Mutating a minibinder against a bacterial Bro-N domain-containing protein

Target sequence: MNNHIQLFENQQIRSVWDNEQEEWFFSIIDIVAVLTESADPKQYIKKMRSRDNELNLKWGTICTPVEMIAQDGKKRKIQAATMQGIFRIIQSIPSPKAEPFKMWWCSGW

Starting binder: SFLKRLRRRLKRQLRYYERELRRAEAAGSKEARKEAKDLKLLIKIVRFFIMEVEMQIEALEAQ

This is the structural model for those sequences.
Amino acid sequence: MNNHIQLFENQQIRSVWDNEQEEWFFSIIDIVAVLTESADPKQYIKKMRSRDNELNLKWGTICTPVEMIAQDGKKRKIQAATMQGIFRIIQSIPSPKAEPFKMWWCSGW
Amino acid sequence: SFLKRLRRRLKRQLRYYERELRRAEAAGSKEARKEAKDLKLLIKIVRFFIMEVEMQIEALEAQ
């Protein structure tokens, strides 16, 4: 696995390419921090899981610990997900305008 | 071709959300400002997926 930093709108998202599965895994805390602009993305995730029982029950399936470089510079296991897993997490964001996108996604992926 | 269809759908969704955001910002009501905040989040989400899909298309075409 090779660690990478992907840039999205000048913000860093840690990612790893998994050669066996041929998929990118993305740091979930970086994704939530970048997309929601939350000052406390861990707390944001905790609130999402408390609101969405299905997300909470499936958390271990959606997320996989992946070795990445932590903010202190040490290698640590960080919770990560593929694009499909990230899409499921994002479905928990409460927005009425997301519903047509959610329905389309379920039909196409 | 699946990734290219996904890219087209995501770009269509992005244009829709961008139009809705402009409408909400022009309205300026308290309700419209809340809608604009939600739309900004959705736009970021869609832009992220577009970036990833485009990278995967590029990687496949380079093989």
């Amino acid at each position: 696995m090779n660690n990478h930093i992907q840039l999205f709108e000048n913000q860093q998202i840690r990612s790893v390419w998994d050669n066996e599965q041929e998929e990118w895994f993305f740091s979930i805390i970086d994704i939530v921090a970048v997309l929601t602009e939350s000052a406390d993305p861990k707390q944001y995730i905790k609130k999402m899981r408390s609101r969405d029982n299905e997300l909470n029950l499936k958390w271990g399936t959606i997320c996989t610990p992946v070795e990445m470089i932590a903010q202190d510079g040490k290698k640590r296991k960080i919770q990560a997900a593929t694009m499909q897993g990230i899409f499921r997490i994002i479905q928990s964001i409460p927005s009425p305008k997301a519903e047509p996108f959610k329905m389309w996604w379920c039909s196409g992926w | 071709s699946f990734l290219k269809r996904l890219r087209r759908r995501l770009k269509r969704q992005l244009r829709y959300y961008e139009r809705e955001l402009r409408r909400a910002e022009a309205a300026g009501s308290k309700e419209a400002r809340k809608e604009a905040k939600d739309l900004k989040l959705l736009i970021k989400i869609v832009r992220f997926f577009i970036m990833e899909v485009e990278m995967q298309i590029e990687a496949l075409e380079a093989q």

All structures and effects on binding described here come from prediction, and none has been measured at the bench.

The first round is F48L. Phe48, on the binder's second helix, lies against a hydrophobic patch formed by the target's Phe8, Ile13, Phe26, Ile31 and Ile86. The mutant is predicted to bind much better and becomes the reference, the design against which new mutations are compared. Leu48 keeps Phe8 and Ile31 and picks up Leu35. Elsewhere, binder Leu42 reaches target Phe101, while binder Tyr17 and Glu20 give up their polar bonds to Lys97. The smaller side chain probably lets the helix settle more comfortably.

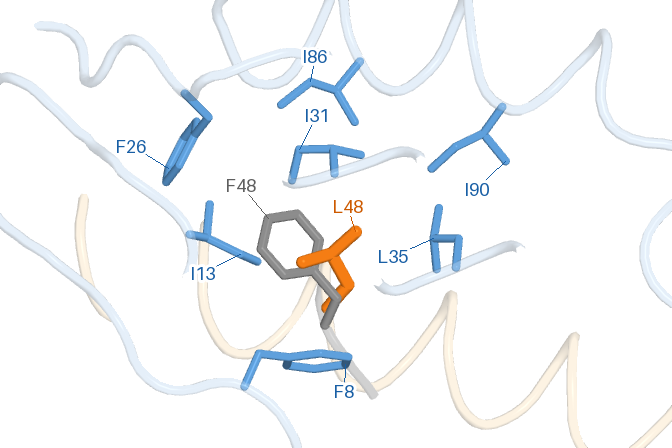
F48L, with the old side chain in gray, the new one in orange and target residues, including Phe8, Ile31 and Leu35, in blue. These views use one predicted model apiece and draw its polar contacts as dashes; the text follows the consensus of the predictions, so the two can differ.

Next comes R47W. The binder's Arg47 rests on target Phe8 and forms a salt bridge with Glu9. Predicted binding is worse, so the arginine stays. Tryptophan touches Leu7, Phe8 and Ile13 of the target, but it cannot pair with Glu9, and binder Leu48 and Met51 both lose Phe8. The added hydrophobic surface apparently does not repay the lost charge pair and disturbed packing.

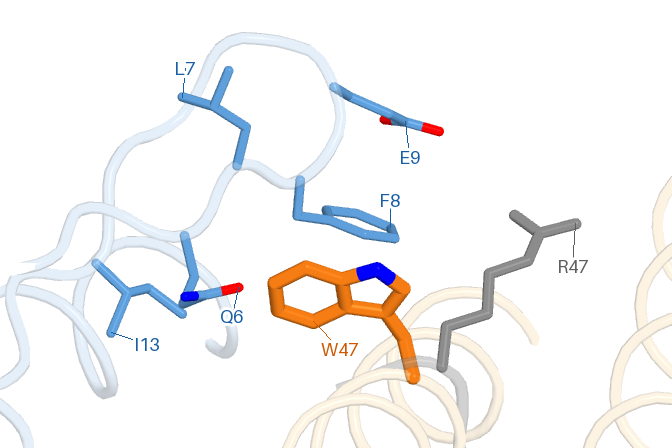
R47W beside target Leu7, Phe8, Glu9 and Ile13.

L10F+L48M changes both helices. Binder Leu10, on the first, sits against the target's Phe101, Trp104 and Trp105, while Leu48 meets Phe8, Ile31 and Leu35. The pair is predicted to bind far worse and is dropped. No reliable bound arrangement emerges, so there are no new contacts to inspect. A ring at position 10 might crowd the target's aromatics, but the methionine could equally be responsible.

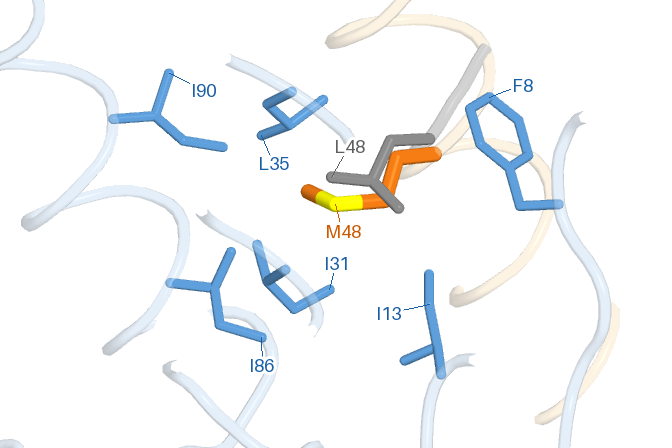
L48M among target Phe8, Ile31 and Leu35.

In L41M+L48I, binder Leu41 starts out only grazing target Leu35 and the Ile93 to Ser95 loop, and Leu48 occupies its hydrophobic patch. This variant is also predicted to bind much worse. Met41 lies against Leu35 and Ile93, and Ile48 keeps the leucine's partners, so the local contacts do not explain the drop. Farther off, binder Leu10 loses Trp104 and Leu42 loses Phe101, suggesting a shifted fit that either mutation could cause.

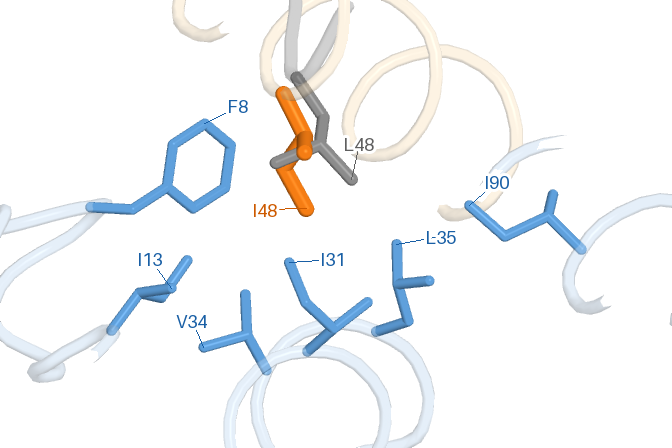
L48I with target Phe8, Ile31, Val34 and Leu35.

The following round is R9M+D38E. Binder Arg9 leans on target Trp104, and binder Asp38 hydrogen bonds to Ser95 and the backbone of Lys97. The variant is predicted to bind far worse, with no dependable placement on the target. Glutamate keeps the charge but reaches farther, which could upset those hydrogen bonds, although this pair cannot separate that effect from the change at position 9.

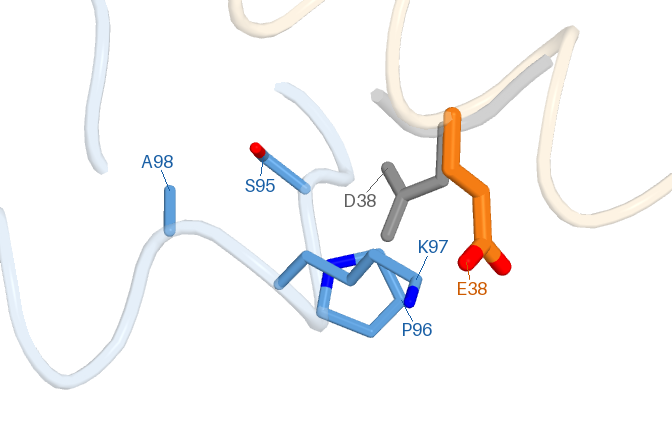
D38E next to target Ser95, Pro96 and Lys97.

L48A+F49K alters neighbors in the middle of the second helix. Alongside Leu48 and its patch, binder Phe49 nestles among the target's Met83, Phe87, Ile90 and Trp105. Much worse binding is predicted, and the complex has no convincing structure. Alanine would leave space unfilled and lysine would bring a charge into nonpolar surroundings, either of which could be costly.

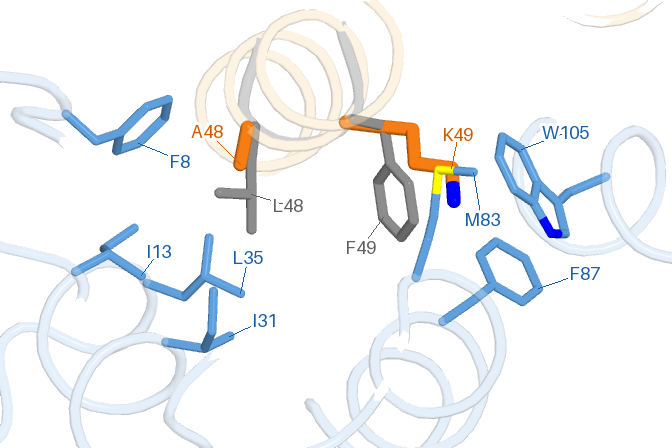
L48A+F49K laid onto the earlier design's pose, with target Phe8, Ile31, Phe87 and Trp105.

L48K+Q63M pairs a mutation at Leu48, over target Phe8, Ile31 and Leu35, with one at the binder's terminal Gln63, which only brushes Trp17, Asn19 and Glu22. The prediction is for far worse binding, again without a trustworthy complex. Since the terminus makes so little contact, the likelier cause is a lysine charge buried in the hydrophobic patch, though it is not tested alone.

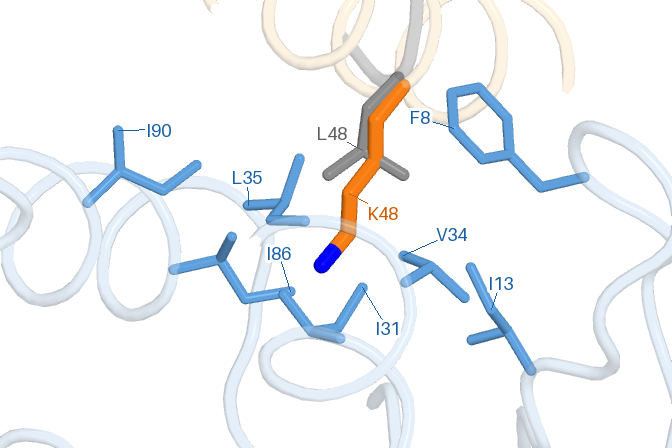
L48K laid onto the earlier design's pose, near target Phe8, Ile31 and Leu35.

Y17F+E35A removes polar groups from the binder. Tyr17 has only a glancing contact with target Phe101 in the reference, whereas Glu35 lies along Lys97 and forms a salt bridge with it. This design is predicted to bind much worse and finds no well-defined position on the target. Losing the salt bridge is a plausible reason, but the missing tyrosine hydroxyl may also matter.

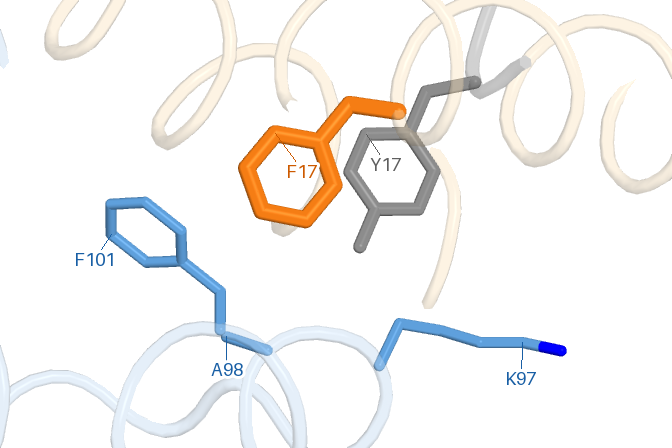
Y17F near target Lys97, Ala98 and Phe101.

Then comes R9H+E52K, replacing the binder arginine on target Trp104 and the glutamate that lies against Phe26 and Met83. Predicted binding hardly moves, and the reference is kept. His9 still touches Trp104, and Lys52 has the same partners as the glutamate. Tolerance of a reversed charge suggests that position 52 makes its contacts through the carbon portion of the side chain.

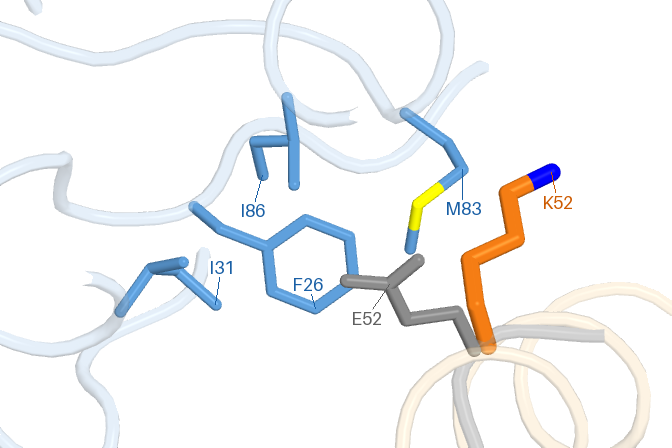
E52K with target Phe26, Ile31, Met83 and Ile86.

R47V returns to the binder arginine that covers target Phe8 and pairs with Glu9. On its own, this mutation is predicted to bind far worse, leaving no credible bound structure. Valine is short, uncharged and a poor helix former. Together with the tryptophan result, this suggests that the position needs a long, positive side chain.

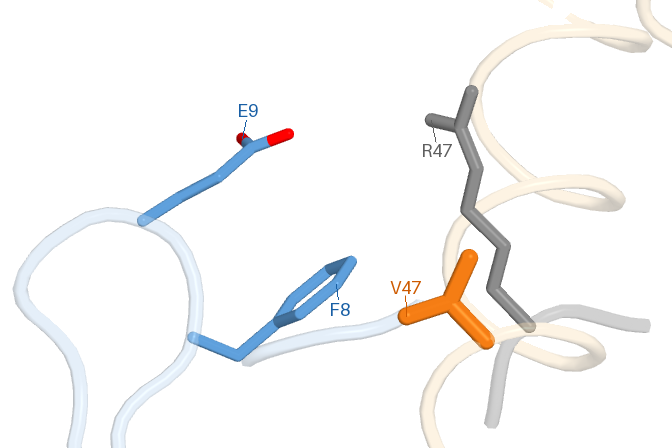
R47V beside target Phe8 and Glu9.

F2M+R47K changes that same arginine along with binder Phe2, which rests on target Trp109. The pair is predicted to bind better and becomes the reference. Met2 stays on Trp109, and Lys47 retains both the Phe8 contact and the Glu9 salt bridge, consistent with a need for positive charge here. With the partners unchanged, the contacts do not explain the gain, and neither mutation can be credited alone.

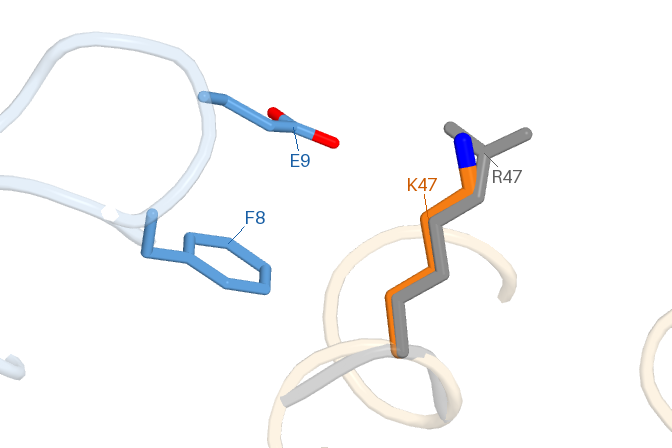
R47K beside target Phe8 and Glu9.

In Q13K+E52M, binder Gln13 begins against target Phe101 and Trp104, and Glu52 against Phe26 and Met83. Better binding is predicted, and both mutations are carried into the new reference. Lys13 keeps the same aromatic partners, Met52 extends its contacts to Ile86, and binder Ile45 gains Leu35. Methionine plausibly suits this nonpolar site better than either charged residue, while lysine may interact favorably with the aromatic rings. Their shares of the gain are unknown.

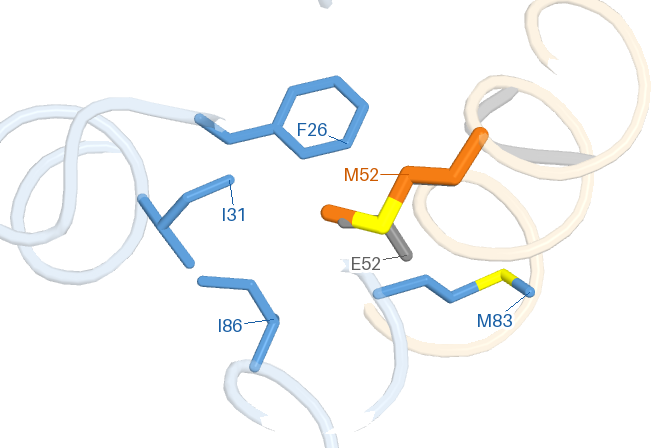
E52M among target Phe26, Ile31, Met83 and Ile86.

L48A+F49R revisits the central pair of binder residues, with Leu48 on target Phe8, Ile31 and Leu35 and Phe49 now touching Met83, Ile86, Phe87, Ile90 and Trp105. It is predicted to bind far worse, and no reliable complex forms. Arginine seems no more acceptable than lysine, but both come with alanine at 48, so lost bulk and buried charge remain entangled.

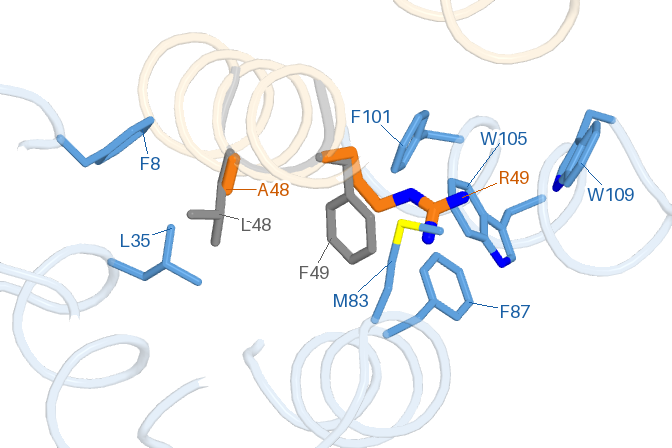
L48A+F49R laid onto the earlier design's pose, with target Phe8, Leu35, Phe87 and Trp105.

D38E+F49L mutates the binder aspartate bonded to target Ser95 and Lys97, together with Phe49 in its hydrophobic pocket. The variant is predicted to bind about as well as the reference, which stays. Glu38 loses the hydrogen bonds and lies against Pro96 and Lys97, while Leu49 touches Phe87, Phe101 and Trp105. The pocket seems to accept another sizeable hydrophobic residue. D38E is also tolerable in this setting, so it cannot simply be blamed for the earlier loss with R9M.

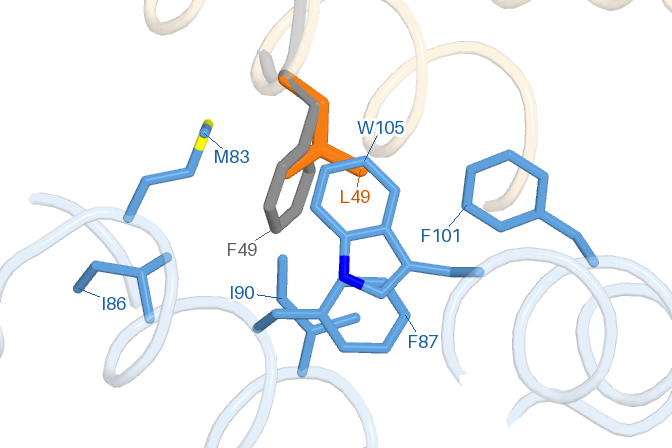
F49L with target Met83, Phe87, Phe101 and Trp105.

K44E reverses a charge on the binder. Lys44 lies across target Phe8, Val34 and Leu35, hydrogen bonds to the Val34 backbone and forms a salt bridge with Glu37. Predicted binding is essentially unchanged, and the mutation is not kept. Glu44 gives up those interactions and sits near the like-charged Glu9, so the contacts do not account for the result. A convincing salt bridge in a model may contribute little.

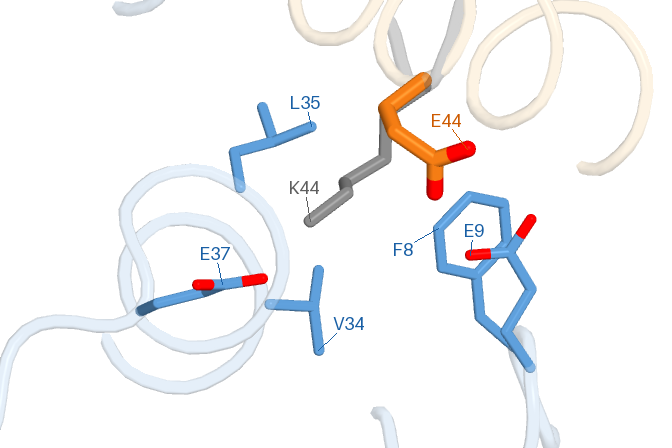
K44E near target Glu9, Val34, Leu35 and Glu37.

R9Q+L41Q puts glutamine at two binder positions. Arg9 touches target Trp104 and now also hydrogen bonds to the Trp109 backbone, while Leu41 skims Leu35 and the loop from Ile93 to Ser95. The pair is predicted to bind neither better nor worse and is set aside. Gln9 keeps only Trp104, Gln41 bonds to the Leu35 backbone, and binder Asp38 loses its hydrogen bonds. These changes may offset each other, or each may be minor.

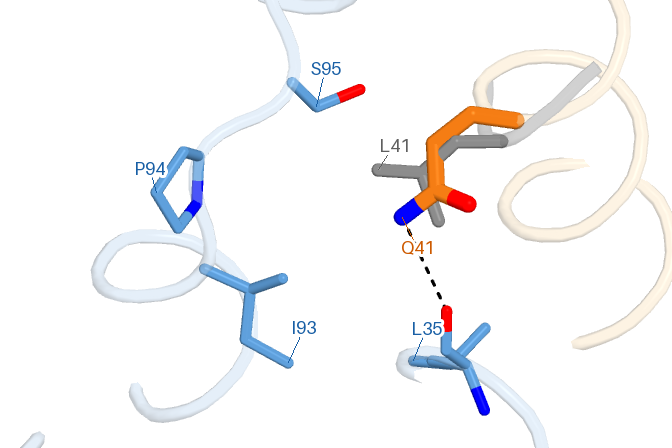
L41Q with target Leu35, Ile93, Pro94 and Ser95.

R9G+M51F removes the Arg9 side chain from target Trp104 and Trp109 and replaces binder Met51, which lies on Gln6 and Phe8. The prediction shows no real change, so the reference holds. Gly9 scarcely reaches Trp104, but binder Arg5 now bonds to the backbone of target Gly108 and Trp109, possibly compensating. Phe51 adds Leu7 to the methionine's partners. Since histidine, glutamine and glycine all appear in tolerated variants, Arg9 looks dispensable.

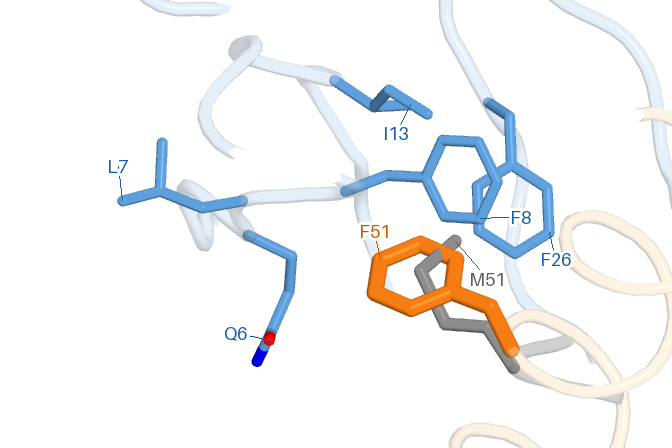
M51F against target Gln6, Leu7 and Phe8.

E35D+L48V shortens the binder glutamate paired with target Lys97 and the leucine on Phe8, Ile31 and Leu35. Binding is predicted to be about the same, and neither mutation is adopted. Asp35 preserves the salt bridge. Val48 keeps Phe8 and Leu35 but loses Ile31, while binder Met51 gains Ile13. Valine's acceptability here argues against side-chain branching alone as the explanation for the earlier L41M+L48I result.

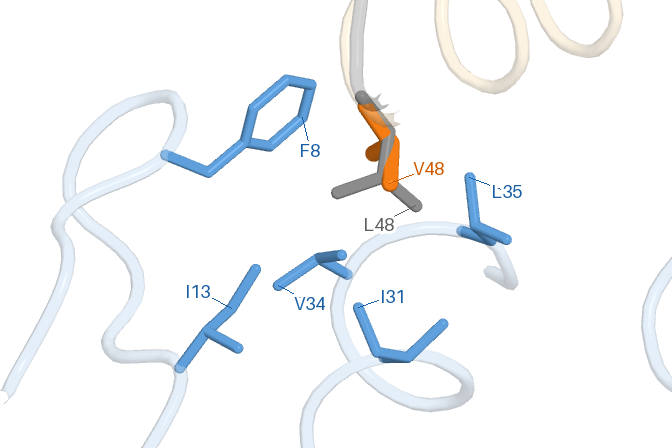
L48V with target Phe8, Ile31 and Leu35.

The best design overall is the reference established by Q13K+E52M. It carries F2M+Q13K+R47K+F48L+E52M, has a confidently modelled interface and is predicted to bind much better than the starting binder.

Final binder: SMLKRLRRRLKRKLRYYERELRRAEAAGSKEARKEAKDLKLLIKIVKLFIMMVEMQIEALEAQ

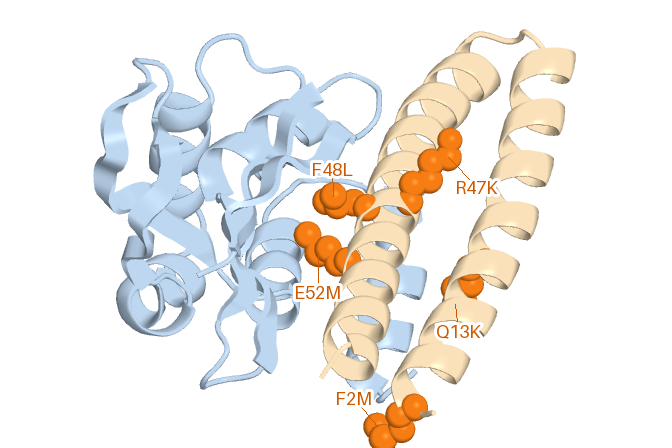
The whole final complex, with the target in pale blue, the binder in pale orange and side chains that differ from the start as orange spheres.

The predictions favor a binder whose second helix presents a well-fitted hydrophobic face. At binder position 48, over target Phe8, Ile31 and Leu35, leucine is clearly preferred to phenylalanine, and valine appears tolerable. Position 49 suits phenylalanine or leucine against target Phe87 and Trp105, and the best design has methionine at 52 against Phe26, Met83 and Ile86. On the first helix, binder Met2, Leu6, Leu10 and Lys13 cover the target's aromatic cluster of Phe101, Trp104, Trp105 and Trp109.

Around this core, the predictions favor lysine or arginine at binder position 47, facing target Glu9, and, less certainly, an acidic residue at 35, facing Lys97. Binder positions 9, 44 and 51 appear more forgiving. The clearest thing to avoid is replacing the positive residue at 47 with a hydrophobic one. Alanine at 48 and positive charges at 48 or 49 also look unfavorable, though that evidence comes entirely from paired mutations.